User: A helical tyrosine of the Streptococcus HTH-type transcriptional regulator Xre meets all three CDR loops of this nanobody. What does the surrounding site want from a binder?

Target: MEKFHEKLKVLRKEKGLTQKSLSNMLNISQGAYAQWENGKREPNLEKLSMLACIFDVSIDFLLSENLEVSKERYLKLKEERKNLFLERLKELRLQHGFSQEELAEKIGVKRNSYSDWENGKCKPNYEKLEKIADFFGVSLDWLFGRE

Starting nanobody: QVQLVESGGGLVQAGGSLRLSCAASGRTSSIYEMGWYRQAPGKQRELVAAIFSGGITIYGDFVKGRFTISRGNAKNTVYLQMNSLSVEDTAVYYCAADEGLFGGVYDPYEEGMDYWGQGTQVTVSS

The two are predicted to dock like this:
């Protein structure tokens, strides 16, 4: 059974938010937010309402012991994560000044395979995702939109 | 590189209960989603339940609160508690797992789950 503090962590990572960015949205310190995720403190009703809005869930869902979701919500979470991955992948390439061909060569894949990844037609397998994350010095969690 | 082994299937009378288990072995640290599908003779395989990321769960519409998916203490084991079984629940039940966060159940790329078990038969007698 999932507890409230564990739900916060899961939902935050699924939105691709850091503790810092989420705490800024909530107008609290990062340390105060971290105490919610480690179970030492709980938000008041105002902050619960803000969390529910940010995560697009009900307050009752946040407070339940399980995180059962509807099919529609499950699909939406998967689509949001895909879109964030595509955004982050493209931003990493452009920030380092690579064309798609140049980056494909550096990570050892065909240009058209890389192009298919960036346009959302195909996904890289786990090993290719590890190569991308290692090449750019980012975590898999960040790349997957969990941070 | 991941193997899934189901257990707990068998024969049970209508109204009874069964608990299915699935153990993953191999390089299991990369698994982010596990779940159960079933297939009855002459029917398409359908989702029973899945557990994703830090504990988000989803169930097929036919479950109607009768089944519960959970993870064991080690992240590489998943259970399906099946209560109030009826003859219509007779099927082969498959464990499945996925390594990516945007694959698996309701995969936007339509590639489905990465790994599948061999299946375990559940037979519900009237």
């Amino acid at each position: 059974m999932e507890k409230f503090h564990e739900k916060l962590k899961v939902l935050r990572k699924e939105k691709g938010l850091t503790q810092k960015s989420l705490s800024n949205m909530l107008n609290i310190s990062q340390g105060a937010y971290a105490q919610w995720e480690n179970g030492k403190r709980e938000p008041n009703l105002e902050k619960l309402s803000m969390l529910a809005c940010i995560f697009d869930v009900s307050i009752d869902f946040l407070l339940s012991e399980n995180l059962e979701v509807s099919k529609e919500r499950y699909l939406k979470l998967k689509e949001e994560r895909k879109n964030l991955f595509l955004e982050r992948l493209k931003e990493l390439r452009l920030q380092h000044g690579f064309s798609q061909e140049e980056l494909a060569e550096k990570i050892g894949v065909k240009r058209n395979s890389y192009s298919d990844w960036e346009n959302g037609k195909c996904k890289p397998n786990y090993e290719k995702l590890e190569k991308i994350a290692d090449f750019f010095g980012v975590s898999l969690d960040w790349l997957f939109g969990r941070e | 590189q991941v193997q899934l082994v189901e257990s707990g299937g068998g024969l049970v009378q209508a109204g009874g209960s069964l608990r299915l288990s699935c153990a993953a072995s191999g390089r299991t640290s990369s698994i982010y989603e596990m779940g159960w599908y079933r297939q009855a003779p002459g029917k398409q395989r359908e989702l029973v339940a899945a557990i994703f990321s830090g504990g988000i769960t989803i169930y097929g519409d036919f479950v109607k609160g009768r089944f519960t998916i959970s993870r064991g203490n080690a992240k590489n084991t998943v259970y399906l508690q099946m209560n109030s079984l009826s003859v219509e629940d007779t099927a082969v039940y498959y464990c499945a797992a996925d390594e990516g966060l945007f694959g698996g159940v309701y995969d936007p790329y339509e590639e489905g789950m990465d790994y599948w078990g061999q299946g375990t038969q559940v037979t519900v007698s009237s």

Reply: That tyrosine is target Y74, numbering sequentially along each chain. Nanobody CDR2 also reaches target V10, L67 and V69, while CDR1 and CDR3 reach target Y126 and F144. All structures and outcomes here are computational estimates, not measurements. Each design mutates the template, the best nanobody so far.

User: What does S53D/Y109W do?

Reply: S53 in CDR2 has no stable partner, and Y109 in CDR3 lies against target K82, K121, C122 and K123. Predicted binding is improved, making this the template. D53 forms a salt bridge with target R81, while W109 keeps the old contacts except K121. The charge pair is a plausible cause, though neither mutation is tested alone.

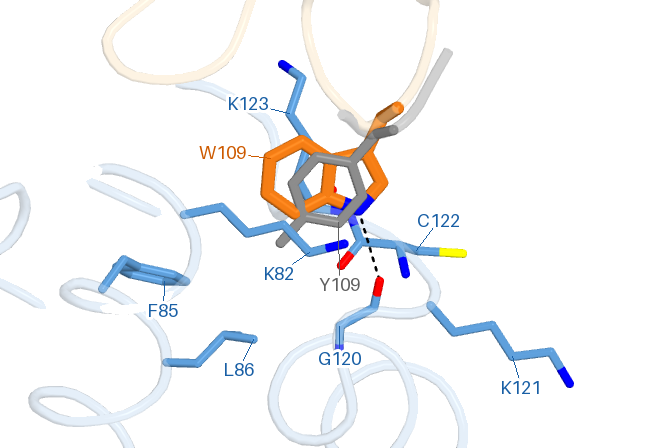
Y109W beside target K82, C122 and K123, with the old side chain gray, the new orange and target residues blue. Throughout, dashed lines are the polar contacts of just the one model drawn; the text follows the consensus of the predictions, so the two can differ.

User: And I31V/Y32I/I56W?

Reply: In CDR1, I31 makes no lasting contact and Y32 meets target D141 and R146. I56 in CDR2 touches target V69, Y74 and L77. The design ranks better and is carried forward. In a shifted pose, V31's backbone hydrogen-bonds to target R146, I32 meets F144, and W56 spans target V10, L67, V69 and L77. The larger ring may fill that hydrophobic patch better.

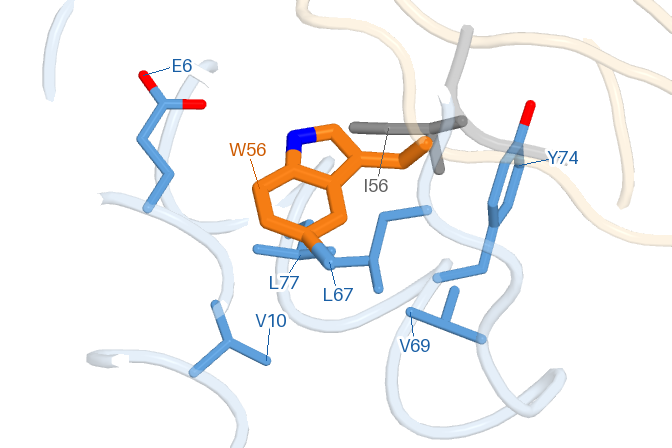
I56W among target V10, L67, V69, Y74 and L77.

User: How about E99I/F102Y/G104Y in CDR3?

Reply: E99 contacts target Y126, F102 contacts target K82, F85 and K123, and G104 grazes target K78. Predicted binding is greatly reduced, so the template stays. The pose moves: I99 only skims target L129 and F144, Y102 hydrogen-bonds to target C122's backbone, and Y104 meets target L75. Lost backbone hydrogen bonds to target L67 and K78 may outweigh these gains.

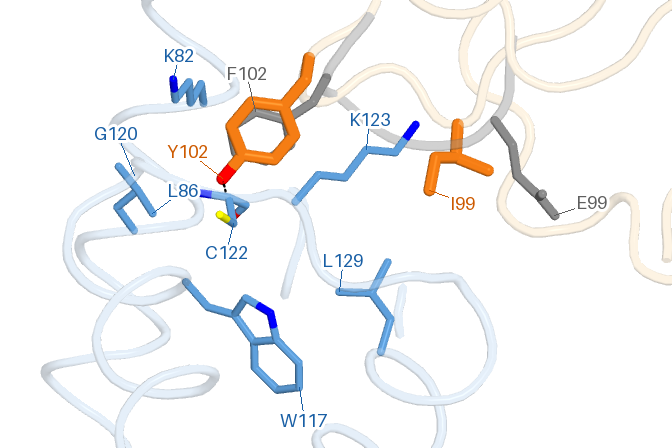
F102Y and E99I with target K82, C122, K123 and L129.

User: What happens with W56I/V105P?

Reply: W56 covers the hydrophobic patch, and V105 in CDR3 makes a backbone hydrogen bond to target K78. This ranks worse and is dropped. P105 keeps that bond, but I56 no longer reaches target V10 or L67, and CDR1 loses contacts with target F144 and R146. That again suggests tryptophan suits the patch, although the proline may contribute.

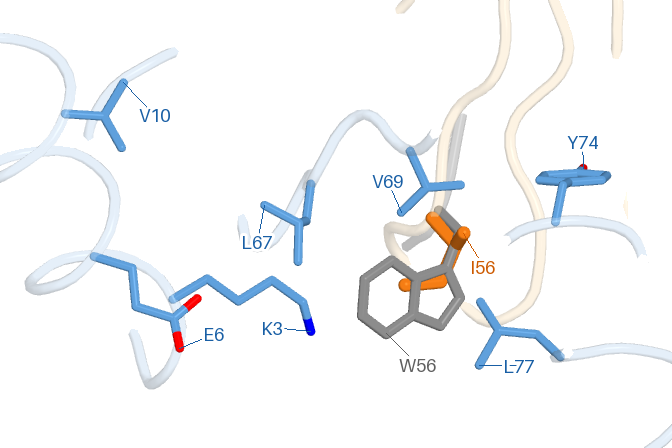
W56I with target V10, L67, V69, Y74 and L77.

User: What about S30F/T57D?

Reply: S30 in CDR1 touches target Y126, while T57 in CDR2 runs along target N66 to V69, pairing backbone to backbone. The design is less likely to bind, by the model, and the template stands. F30 adds target L129, L140 and F144, but backbone pairing with target L67 disappears. Perhaps the added hydrophobic contact cannot compensate for that loss.

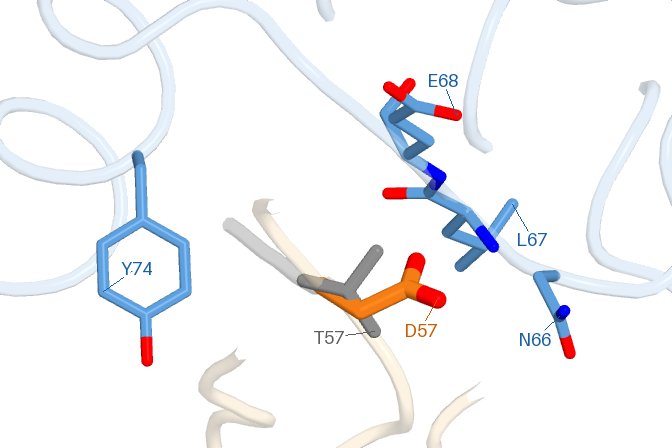
T57D alongside target N66, L67 and E68.

User: How does F52S/V105T fare?

Reply: F52 in CDR2 rests against target Y74, K78 and R81, and V105's backbone bonds to K78. The pair is expected to enhance affinity and joins the template. S52 retains only Y74, and T105 just brushes K78. However, the pose shifts, bringing binder W56 to target L11 and binder S29 into a hydrogen bond with target Y126. Removing the ring may permit this resettling.

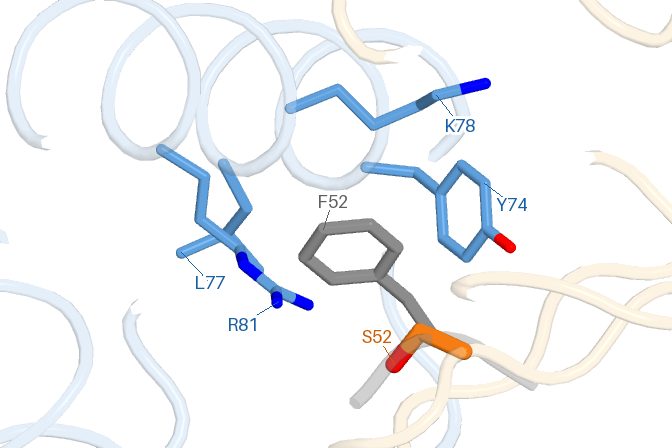
F52S near target Y74, L77, K78 and R81.

User: And R27N/D107N?

Reply: R27 in CDR1 leans on target Y126, and D107 in CDR3 on target L75. The design ranks far worse, and neither mutation is kept. N27 still touches Y126, N107 scarcely reaches L75, and binder S29 loses its hydrogen bond to Y126. Removing the charges may matter, but these modest contact changes do not fully explain the drop.

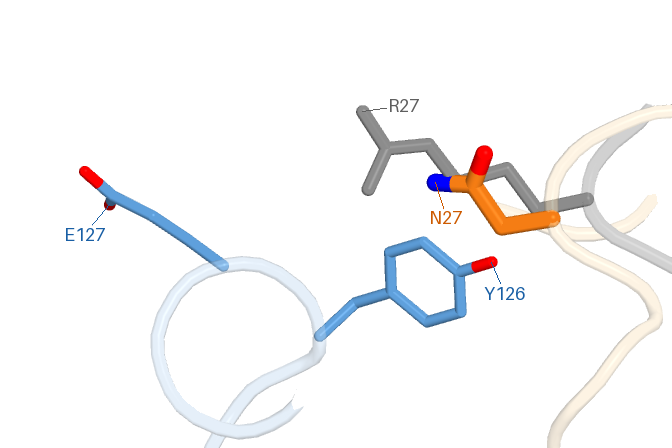
R27N beside target Y126 and E127.

User: What comes of S29M/S52F?

Reply: S29 hydrogen-bonds to target Y126 and, through its backbone, R146. S52 touches target Y74. Predicted binding is reduced, leaving the template in place. M29 keeps only the backbone bond, while F52 regains target K78 and R81. The missing hydroxyl at 29 or the restored bulk at 52 could be responsible.

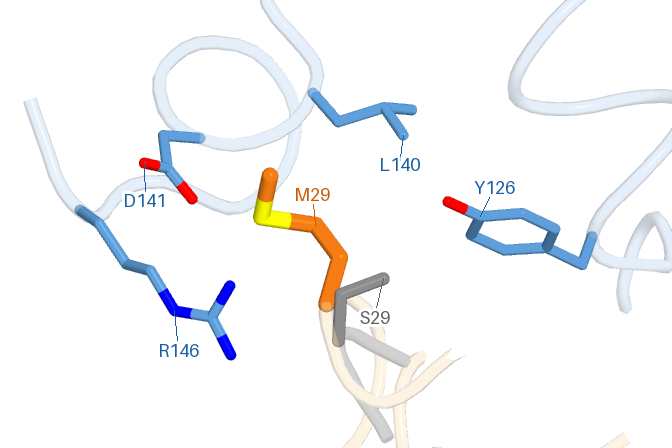
S29M with target Y126, L140, D141 and R146.

User: What about Y59W/F102L?

Reply: Y59 in CDR2 contacts target E68, and F102 sits against target F85 and K123. By the model, this is more likely to bind, and it becomes the template. W59 keeps E68, L102 moves to target Y126, L129 and F144, and binder D107 gains a salt bridge with target K71. Leucine may fit this second hydrophobic patch well, though W59 could share the credit.

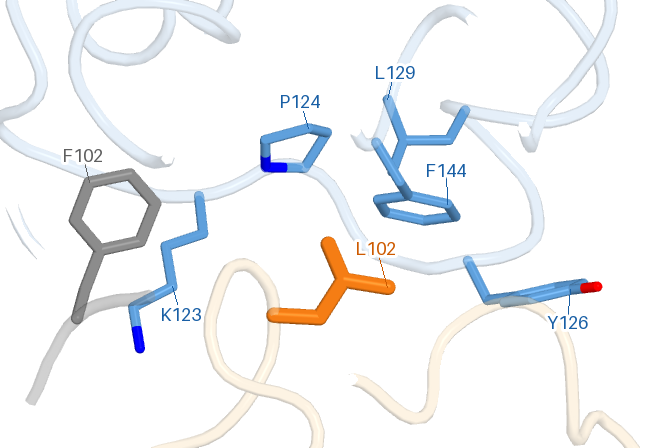
F102L with target K123, Y126, L129 and F144, the old binder laid onto the new pose.

User: How does G54S/T57I compare?

Reply: G54 in CDR2 lightly touches target V10 and E14, and T57 pairs with the backbone of target L67 and V69. The design ranks worse and is set aside. S54 contacts V10 and hydrogen-bonds to E14, and I57 preserves the pairing. Binder S52 loses target Y74, but the contacts offer no clear explanation.

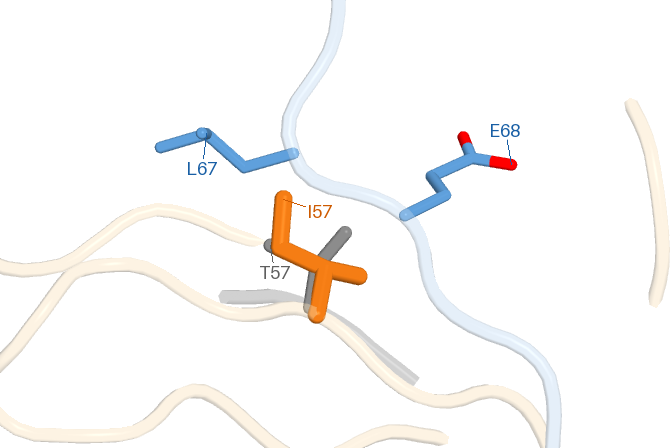
T57I next to target L67 and E68.

User: And R27W/S52V/L102Q?

Reply: R27 meets target Y126, S52 meets target Y74, and L102 occupies the second hydrophobic patch. Predicted binding is sharply reduced, so the template holds. The model cannot place this nanobody reliably, leaving its contacts unknown. A polar glutamine in that patch may be costly, but the three effects cannot be separated.

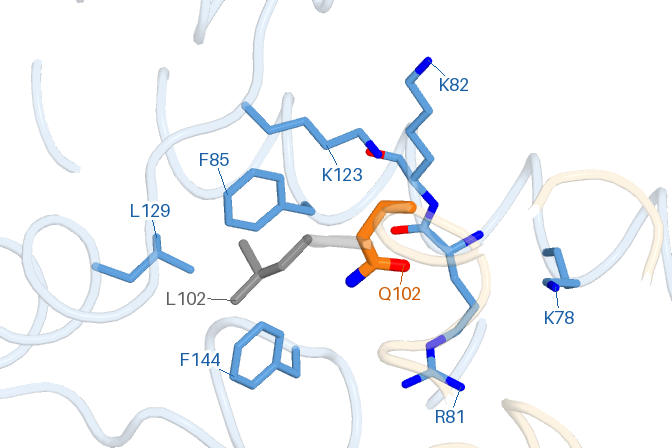
L102Q near target F85, L129 and F144, the variant laid onto the template's pose.

User: What does S30M/D53Q do?

Reply: S30 touches target Y126 and F144. D53 forms salt bridges with target R81 and R146, despite lying near target E14. The mutations are expected to reduce affinity greatly and are discarded. In an altered pose, M30 keeps only Y126, and Q53 merely grazes target D60. Losing the charge that pairs with both arginines probably contributes.

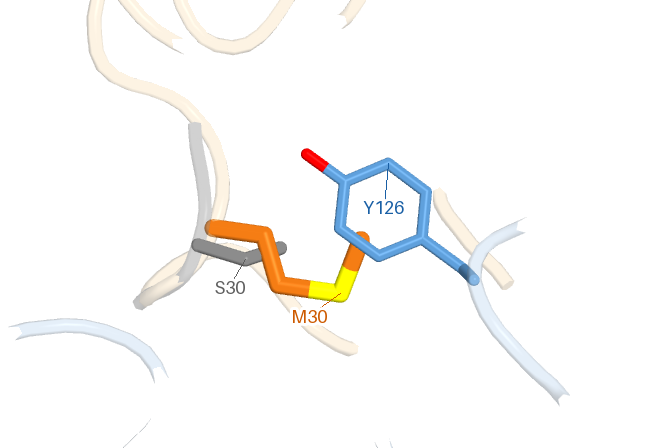
S30M beside target Y126, the old binder laid onto the new pose.

User: What about D53E/L101E?

Reply: D53 pairs with those arginines, and L101 in CDR3 nestles against target K82, F85 and F144. This design is far less likely to bind, by the model, and is not adopted. No dependable pose emerges. E101 plausibly puts a charge against aromatic rings, and E53, though still acidic, may be too long.

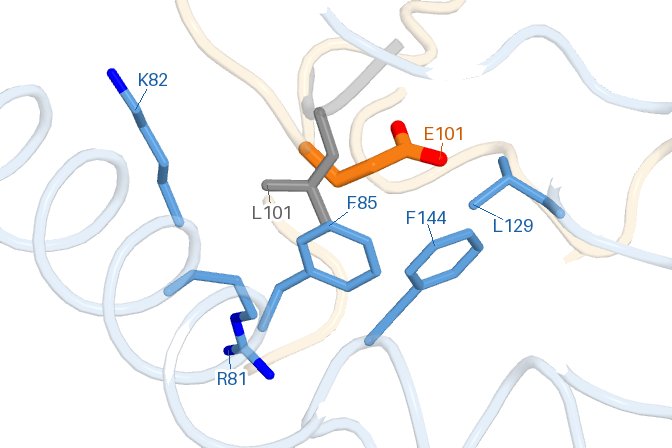
L101E among target R81, K82, F85 and F144.

User: And L101D/D107I?

Reply: L101 has those same partners, while D107 pairs with target K71 and touches target L75. The result ranks far worse, and the template remains. Its placement is too uncertain to read contacts from. An acid again replaces the leucine, and isoleucine cannot form a salt bridge, so either mutation could hurt.

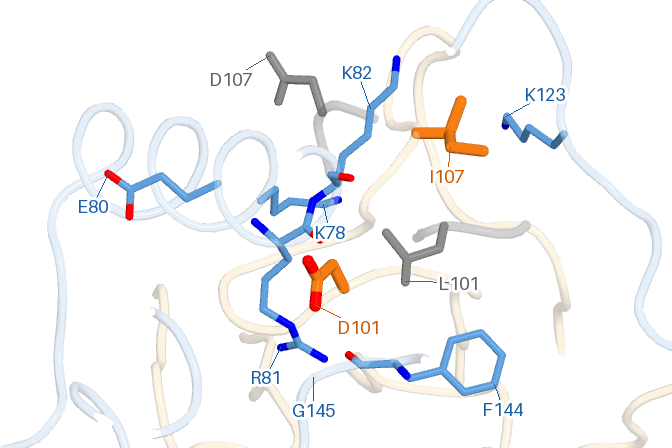
D107I and L101D with target K78, R81, K82 and F144, the variant laid onto the template's pose.

User: How does D53I/I58L/D107S fare?

Reply: D53 engages target R81 and R146, I58 in CDR2 touches target Y74, and D107 engages target K71 and L75. Predicted binding is much reduced, and nothing is carried forward. The model settles on no trustworthy arrangement. Removing two acids that face basic target residues is a likely cause, with the effect of L58 unresolved.

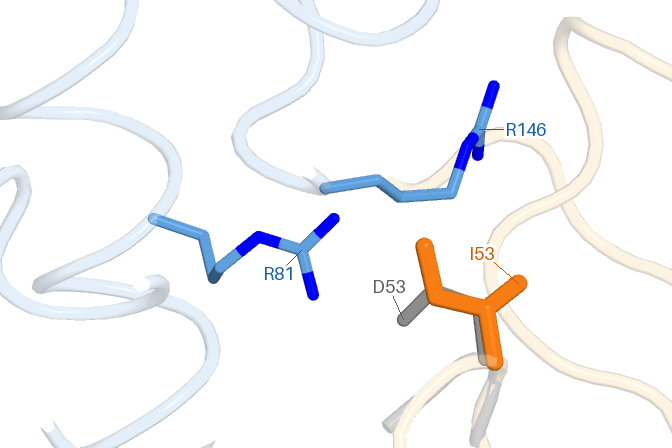
D53I near target R81 and R146, the variant laid onto the template's pose.

User: Which design is best overall?

Reply: The template formed by Y59W/F102L ranks far better than the start and has a confidently predicted interface. It carries I31V/Y32I/F52S/S53D/I56W/Y59W/F102L/V105T/Y109W.

Its sequence: QVQLVESGGGLVQAGGSLRLSCAASGRTSSVIEMGWYRQAPGKQRELVAAISDGGWTIWGDFVKGRFTISRGNAKNTVYLQMNSLSVEDTAVYYCAADEGLLGGTYDPWEEGMDYWGQGTQVTVSS

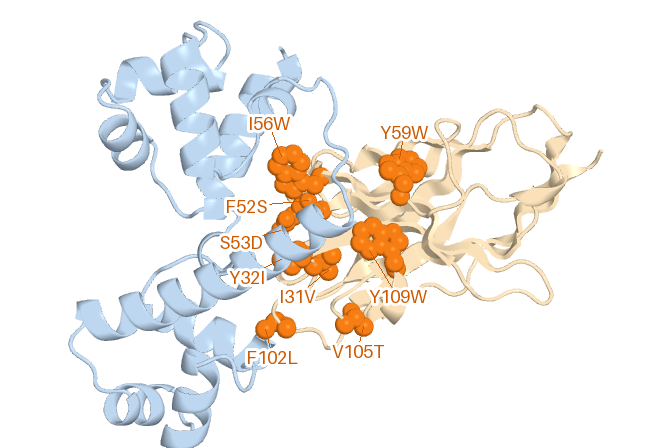
The whole final complex, target pale blue and binder pale orange, with side chains that differ from the start as orange spheres.

User: So what does this target want?

Reply: The predictions favor hydrophobic anchors flanked by acids, though mutations come in groups and individual roles are inferred. On the binder, that means tryptophan at 56 for the patch around target V10, L67 and V69, and leucines at 101 and 102 for target F85, L129 and F144. Aspartate is favored at 53, facing target R81 and R146, and at 107, facing target K71.

Binder E33, S52 and I58 surround target Y74, T57 pairs with the target backbone, and small serines at 29 and 30 suit target Y126. The predictions argue against extra bulk at binder 29, 30 or 52, acids at 101, polar groups at 102, and replacing T57 or the aspartates at 53 and 107.